# Tuning a nanobody against a bacterial lysozyme inhibitor domain

The starting design is a 114-residue nanobody (VHH) lying across the strands of its target, a C-type lysozyme inhibitor domain-containing protein from Pseudoalteromonas phenolica. Every structure and binding outcome here is computed, not measured.

Target sequence: MKKLALTLALCLVSITSVQAKVVTCEDKIDSITVQPNNDVWIWFEYEDTAKLKANHSRRYELLGRAYIAMANKETVRFKIDNGELRSTKCHDLDTGFSTLIDIVN

Starting nanobody: QVQLQESGGGLVQAGGSLRLSCAASGSSGGFFQMGWYRQAPGKQREFVAISAGGKTKYAGSVKGRFTISRDNAKNTVYLQMNSLEPEDTAVYYCNVLLLVTHYWGQGTQVTVSA

In silico complex, binder last:
């Protein structure tokens, strides 16, 4: 009887963390521009622009990896937060931007 | 010394149209990125439309209503603003990127009356 109560408690912990805003994408980098607010816009060949925020804790690491990938014409795998549950695509349909979280080797 | 001159602002009724122009001088080369920002009273300056490398980006609030275009021979960028709403009222600033430096115009007022 006591063990059944513990099982129900575990079911209640099951999850509302379905804000899976993180999407993994692949593309080649066409260009990189620094914006007036110091955000970095990464322009892809086919996908919409990913925005590397000025306050990203790994900003300089990711920017360096992006420049190397662009110079080598590599297809990068990258993780974005597109900010909304409206889309799981590699872009934000309202603005045409996504927020860059990570570049995956 | 890059200098930017905006023109085309003014007062217009809601639903109306305006065309902004920005001519860039002081550089013999073209600009990779040219675009428009705006600042409404009490708000931060925000991106409106940018043209870079043959691609364009629009703020969500203006997409489908505004069109950016360029004349690279004249180093001039344009913003065609259709279906204007009172919420589009702002000072509009031209911006160009030369190498790593952004240059700004002085701004042109756009006022959209109900």
């Amino acid at each position: 009887m006591k063990k059944l109560a513990l099982t129900l408690a575990l079911c209640l912990v099951s999850i509302t963390s379905v804000q899976a805003k993180v999407v993994t994408c692949e593309d080649k980098i066409d260009s990189i521009t620094v914006q007036p607010n110091n955000d970095v816009w990464i322009w892809f060949e086919y996908e919409d622009t990913a925005k590397l925020k000025a306050n990203h804790s790994r900003r300089y690491e990711l920017l360096g990896r992006a420049y190397i990938a662009m110079a080598n014409k590599e297809t990068v795998r990258f993780k974005i937060d597109n900010g909304e549950l409206r889309s799981t695509k590699c872009h934000d349909l309202d603005t045409g931007f996504s927020t860059l979280i990570d570049i995956v080797n | 010394q890059v200098q930017l001159q905006e023109s085309g602002g003014g007062l217009v009724q809601a639903g109306g149209s305006l065309r902004l122009s920005c001519a860039a001088s002081g550089s013999s080369g073209g600009f990779f990125q040219m675009g428009w920002y705006r600042q409404a009273p009490g708000k931060q300056r925000e991106f409106v439309a940018i043209s870079a490398g043959g691609k364009t980006k629009y703020a969500g609030s203006v997409k489908g209503r505004f069109t950016i275009s360029r004349d690279n021979a004249k180093n001039t960028v344009y913003l065609q603003m259709n279906s204007l709403e009172p919420e589009d009222t702002a000072v509009y600033y031209c911006n160009v990127l030369l190498l790593v430096t952004h240059y700004w115009g002085q701004g042109t007022q756009v006022t959209v009356s109900a």

Numbering is sequential along each chain. The binder's Gln33, Tyr37, His102 and Trp104 meet the target's Thr33 to Pro36, while its Phe47 and CDR2 loop cover target Trp41, Trp43 and Phe97. Substitutions always refer to the binder.

## Trial 1: Lys55 to Ser, Asn95 to Phe, Leu97 to Thr

Lys55 in CDR2 contacts target Trp43 and the Phe44 backbone. In CDR3, Asn95 grazes target Pro36 and Leu97 rests on Thr33. The predicted effect on binding is unfavorable. No reliable pose emerges to show why.

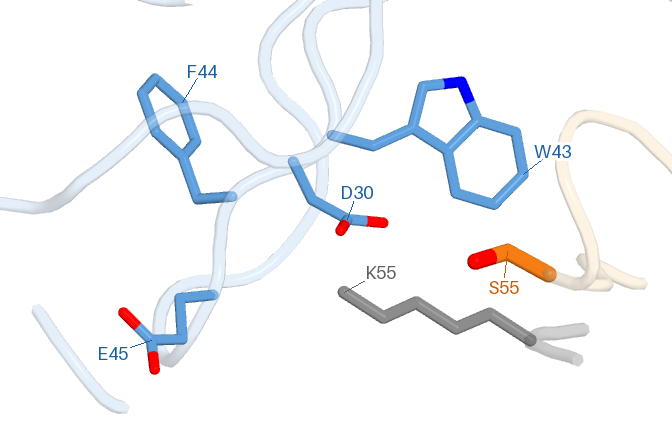
Lys55 to Ser near target Asp30, Trp43 and Phe44, with the old side chain gray, the new one orange and target residues blue. In every panel, a dashed line is a polar contact in that particular model; the text follows the consensus of the predictions, so the two can differ.

## Trial 2: Ala52 to Asp, Asn95 to Tyr

Ala52 in CDR2 sits against target Trp43, and Asn95 skims Pro36. Together, the substitutions roughly preserve predicted binding. Asp52 keeps its contact and Tyr95 packs against target Pro36, but binder Phe32 and Tyr37 each lose an interaction, perhaps cancelling any gain.

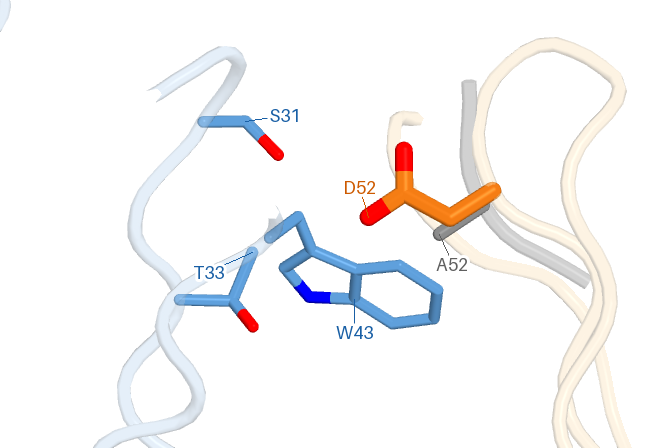
Ala52 to Asp beside target Ser31, Thr33 and Trp43.

## Trial 3: Lys57 to His

Lys57 in CDR2 lies against target Trp43 and Phe97, hydrogen bonding to Thr49 and the Gly96 backbone. Histidine leaves modelled binding about unchanged. It keeps the packing and the bond to target Thr49, apparently replacing lysine adequately. The starting sequence remains the working design.

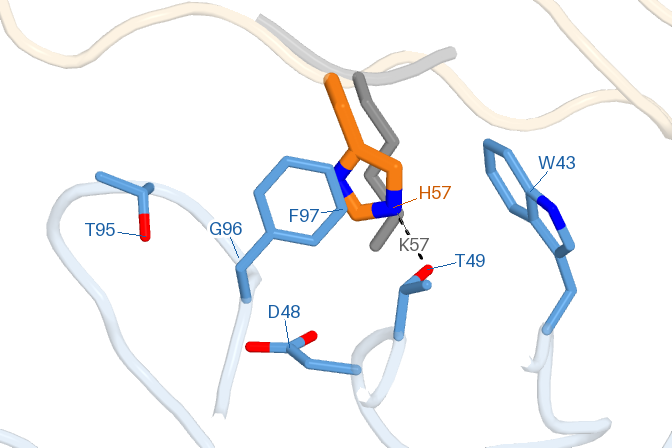
Lys57 to His among target Trp43, Thr49, Gly96 and Phe97.

## Trial 4: Phe32 to Leu, Gln33 to Leu

In CDR1, Phe32 touches target Thr33, and Gln33 hydrogen bonds to Thr33 and Gln35. This variant is predicted to reduce affinity sharply, and it has no dependable pose. Leucine cannot make glutamine's side-chain hydrogen bonds, though losing the Phe32 ring could also matter.

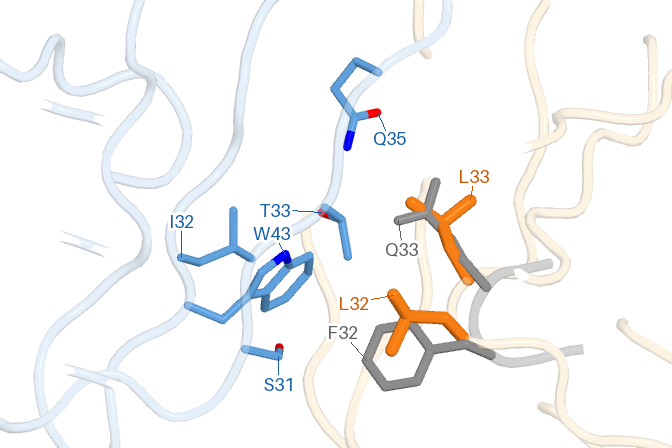
Phe32 to Leu and Gln33 to Leu near target Ile32, Thr33 and Gln35.

## Trial 5: Lys57 to His, His102 to Trp

Lys57 still contacts the target patch around Trp43. His102 in CDR3 bonds to the target's Val34 backbone and touches Gln35 and Pro36. Bottom line: improved predicted binding, and this becomes the working design.

The pose shifts. Trp102 covers target Val34, Gln35 and Pro36, while His57 bonds to Ser31 and stays against Trp43. Binder Gln33 trades its earlier hydrogen bonds for one to the Val34 backbone. Since His57 alone is neutral, tryptophan's broad ring probably makes the difference, possibly in cooperation with it.

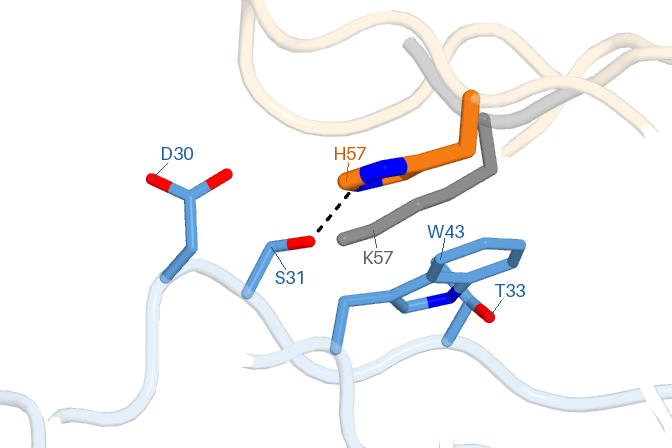
Lys57 to His near target Asp30, Ser31 and Trp43, with the old binder laid onto the new pose.

## Trial 6: His57 to Phe, Leu99 to Gly, Trp102 to Asn

His57 and Trp102 hold their new contacts, while Leu99 in CDR3 has no lasting target partner. The computed call is strongly unfavorable, with no credible pose. Removing both a polar ring and a large packing surface may be responsible, but the effects cannot be separated.

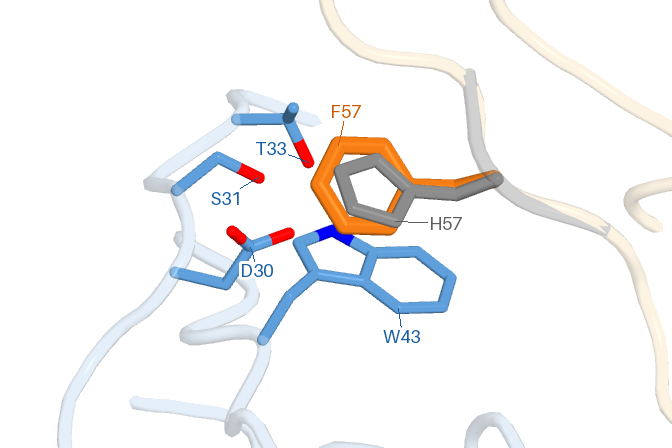
His57 to Phe near target Asp30, Ser31 and Trp43, with the variant laid onto the earlier pose.

## Trial 7: Lys55 to Ser, Tyr58 to Phe, Trp102 to Phe

Lys55 now forms a salt bridge with target Asp30, neighboring Tyr58 brushes Trp43, and Trp102 spans Val34 to Pro36. Built into the working design, these substitutions loosen predicted binding. Phe102 keeps the same partners, Phe58 loses contact, and Ser55 only grazes target Asp30 and Ser31. The lost charge pair is one plausible cause, the smaller ring at 102 another.

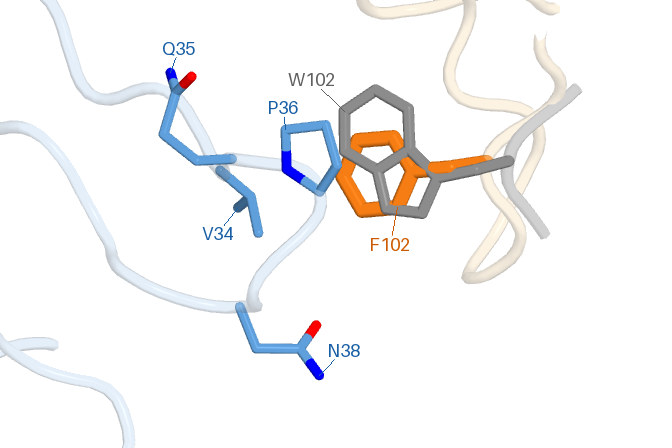
Trp102 to Phe beside target Val34, Gln35, Pro36 and Asn38.

## Trial 8: Phe32 to Tyr

In the current pose, Phe32 makes no consistent target contact. Tyrosine strengthens modelled binding and is carried forward. It hydrogen bonds to the target's Ile32 backbone, so the added hydroxyl seems to turn an idle ring into an anchor.

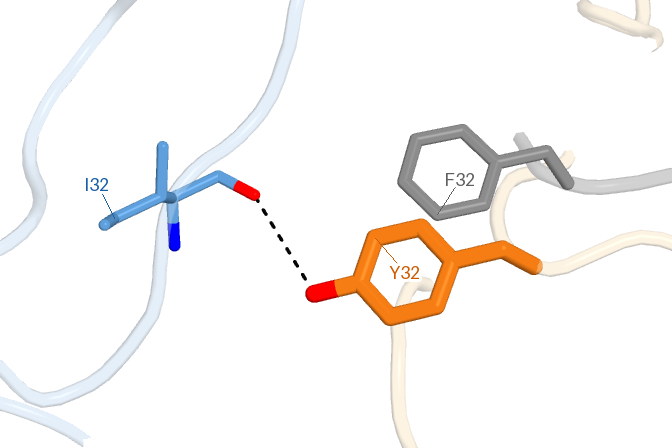
Phe32 to Tyr beside target Ile32.

## Trial 9: Gly30 to Ser, Ala52 to Thr, Asn95 to Pro

Gly30 in CDR1 has no regular partner, while Ala52 and Asn95 only skim target Thr33 and Pro36, respectively. The variant is predicted to enhance affinity, and all three substitutions join the working design.

Thr52 packs against target Thr33, whereas Ser30 and Pro95 add no contacts. Elsewhere, binder Trp102 gains a hydrogen bond to target Asn38, and Tyr37 packs against Gln35. Threonine may fill a gap and proline may stiffen the base of CDR3, but none of the three is tested alone.

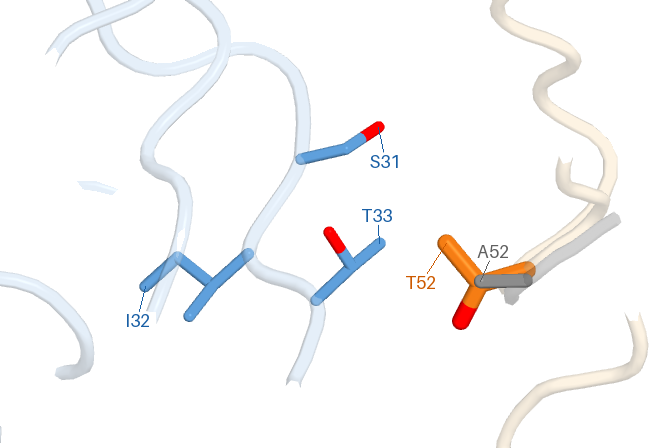
Ala52 to Thr beside target Ser31, Ile32 and Thr33.

## Trial 10: Tyr32 to Arg, Ile50 to Leu, Leu97 to Ile

Tyr32 bonds to the target's Ile32 backbone, Ile50 in CDR2 rests on Thr33, and Leu97 on Val34. Bottom line: much poorer predicted binding, with no trustworthy pose. Losing tyrosine could explain it, as could the altered branching of two packing side chains.

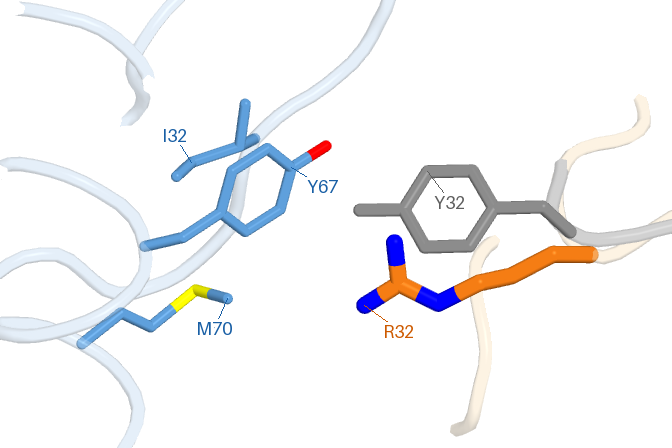
Tyr32 to Arg near target Ile32, Tyr67 and Met70, with the variant laid onto the earlier pose.

## Trial 11: His57 to Phe

His57 now hydrogen bonds to target Asp30 and Ser31 and lies against Ser31 and Trp43. The predicted effect is strongly unfavorable. Phenylalanine keeps the packing but loses both bonds, suggesting that this ring needs a polar group.

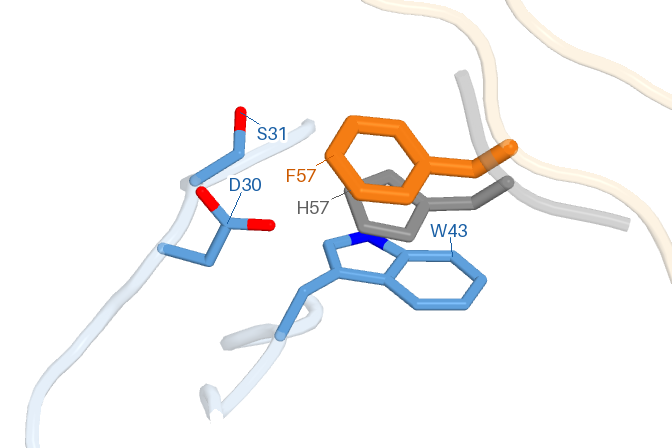
His57 to Phe beside target Asp30, Ser31 and Trp43.

## Trial 12: Trp102 to Met

Trp102 covers target Val34 to Pro36 and bonds to Asn38. Methionine loosens modelled binding greatly. It reaches only target Gln35 and Pro36, and binder Tyr37 and His57 also lose some packing. A flexible chain apparently cannot replace the indole's flat surface and NH donor.

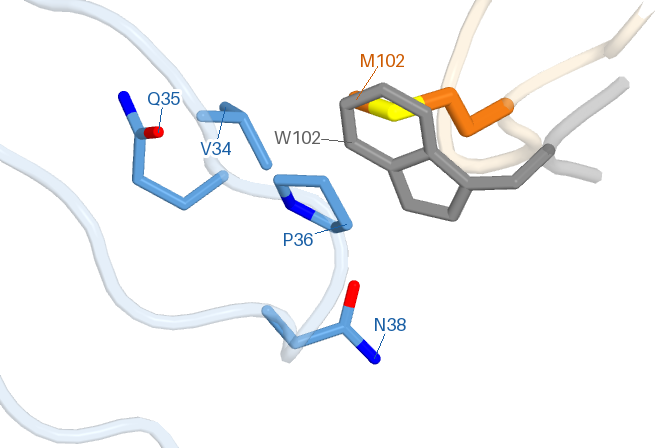
Trp102 to Met beside target Val34, Gln35, Pro36 and Asn38.

## Trial 13: Gln33 to Met, His57 to Trp

Gln33 touches target Thr33 and Val34 and bonds to the latter's backbone, while His57 engages Asp30, Ser31 and Trp43. The pair weakens predicted binding severely, leaving no convincing pose. Methionine lacks the amide and tryptophan may be too bulky, so either could be responsible.

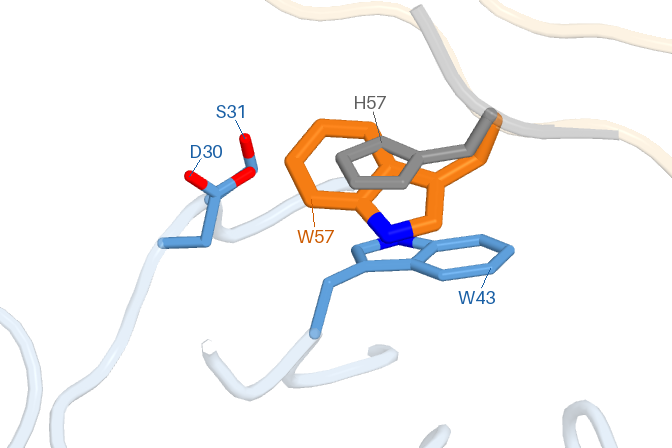
His57 to Trp near target Asp30, Ser31 and Trp43, with the variant laid onto the earlier pose.

## Trial 14: His57 to Tyr, Tyr58 to Ser

His57 has the same partners, and Tyr58 just reaches target Thr95. This variant is roughly affinity-neutral in the model and is not adopted. Ser58 loses that marginal contact, while Tyr57 reproduces histidine's packing and both hydrogen bonds. The contrast with phenylalanine suggests that polarity is what counts.

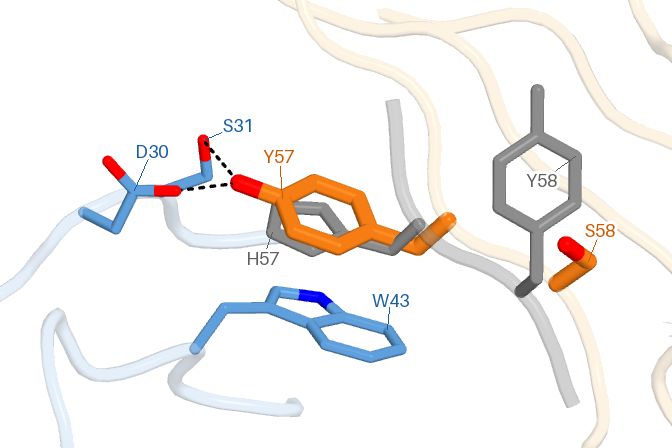
His57 to Tyr and Tyr58 to Ser near target Asp30, Ser31 and Trp43.

## Trial 15: Tyr32 to Pro, Pro95 to Tyr

Tyr32 bonds to the target's Ile32 backbone, and Pro95 grazes Pro36. Bottom line: far poorer predicted binding. Pro32 loses contact, Tyr95 only brushes target Gln35, and binder Tyr37, His57 and Leu97 lose packing. The missing hydrogen bond and altered loop shapes may both contribute.

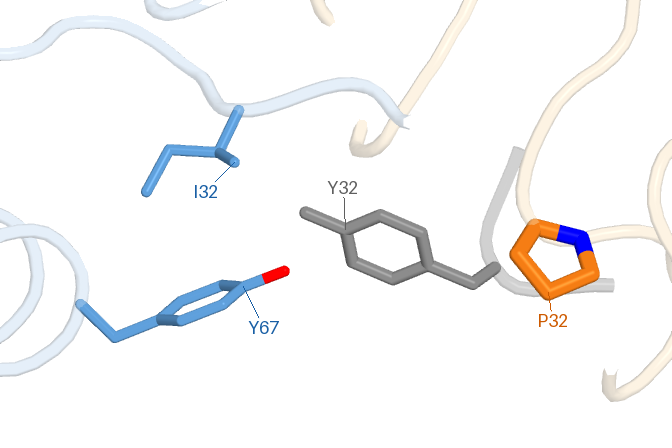
Tyr32 to Pro near target Ile32 and Tyr67.

## Trial 16: Tyr32 to Phe, His57 to Phe, Pro95 to Asn

Tyr32 and His57 hydrogen bond to the target's Asp30 to Ile32 stretch, and Pro95 sits lightly by Pro36. The computed call is strongly unfavorable, with no reliable pose. Both rings lose their polar groups, which fits trials 8 and 11, while the effect of Asn95 remains unresolved.

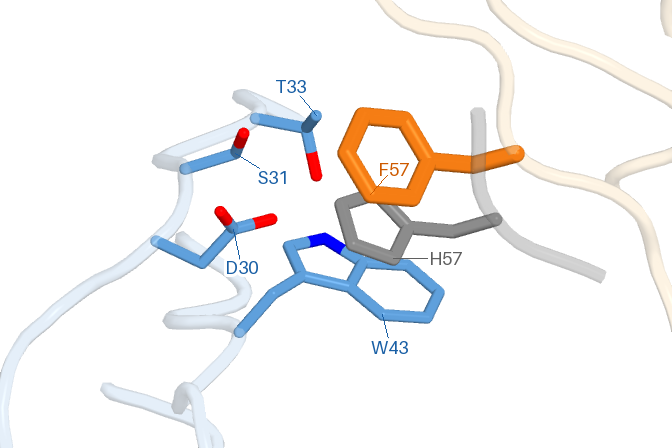
His57 to Phe near target Asp30, Ser31, Thr33 and Trp43.

## What the target wants from a binder

The best design comes from trial 9 and carries Ser30, Tyr32, Thr52, His57, Pro95 and Trp102. It is predicted to bind far better than the start, with a confidently modelled interface.

Final nanobody: QVQLQESGGGLVQAGGSLRLSCAASGSSGSFYQMGWYRQAPGKQREFVAISTGGKTHYAGSVKGRFTISRDNAKNTVYLQMNSLEPEDTAVYYCPVLLLVTWYWGQGTQVTVSA

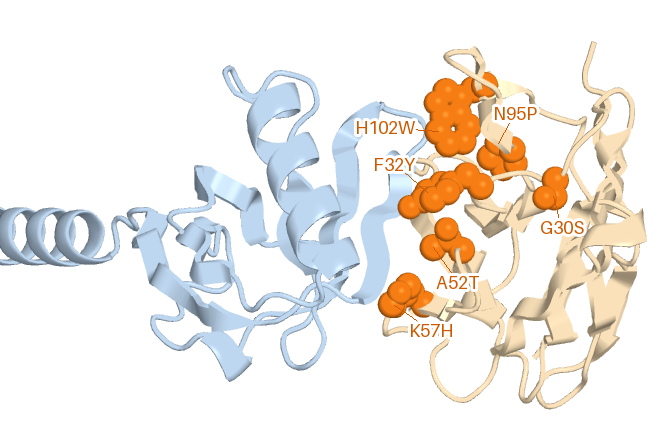
The final complex, with the target pale blue, the binder pale orange and side chains that differ from the start as orange spheres.

The predictions favor rings that can also hydrogen bond. Binder position 102 suits tryptophan, covering target Val34 to Pro36 and reaching Asn38. Position 57 suits histidine, or probably tyrosine, against target Asp30, Ser31 and Trp43. Position 32 suits tyrosine, which reaches the target's Ile32 backbone.

With less direct evidence, they favor keeping binder Gln33 at the target's Val34 backbone, Lys55 opposite Asp30, and Ile50, Thr52 and Leu97 over Thr33 and Val34. The binder's framework residues Tyr37, Phe47 and Trp104, never varied here, complete the interface at target Gln35, Pro36, Trp41 and Trp43.

The clearest predicted losses to avoid are phenylalanine at binder position 57, methionine at 102, and removing the hydroxyl from Tyr32. Hydrophobic contact alone does not appear to satisfy these sites.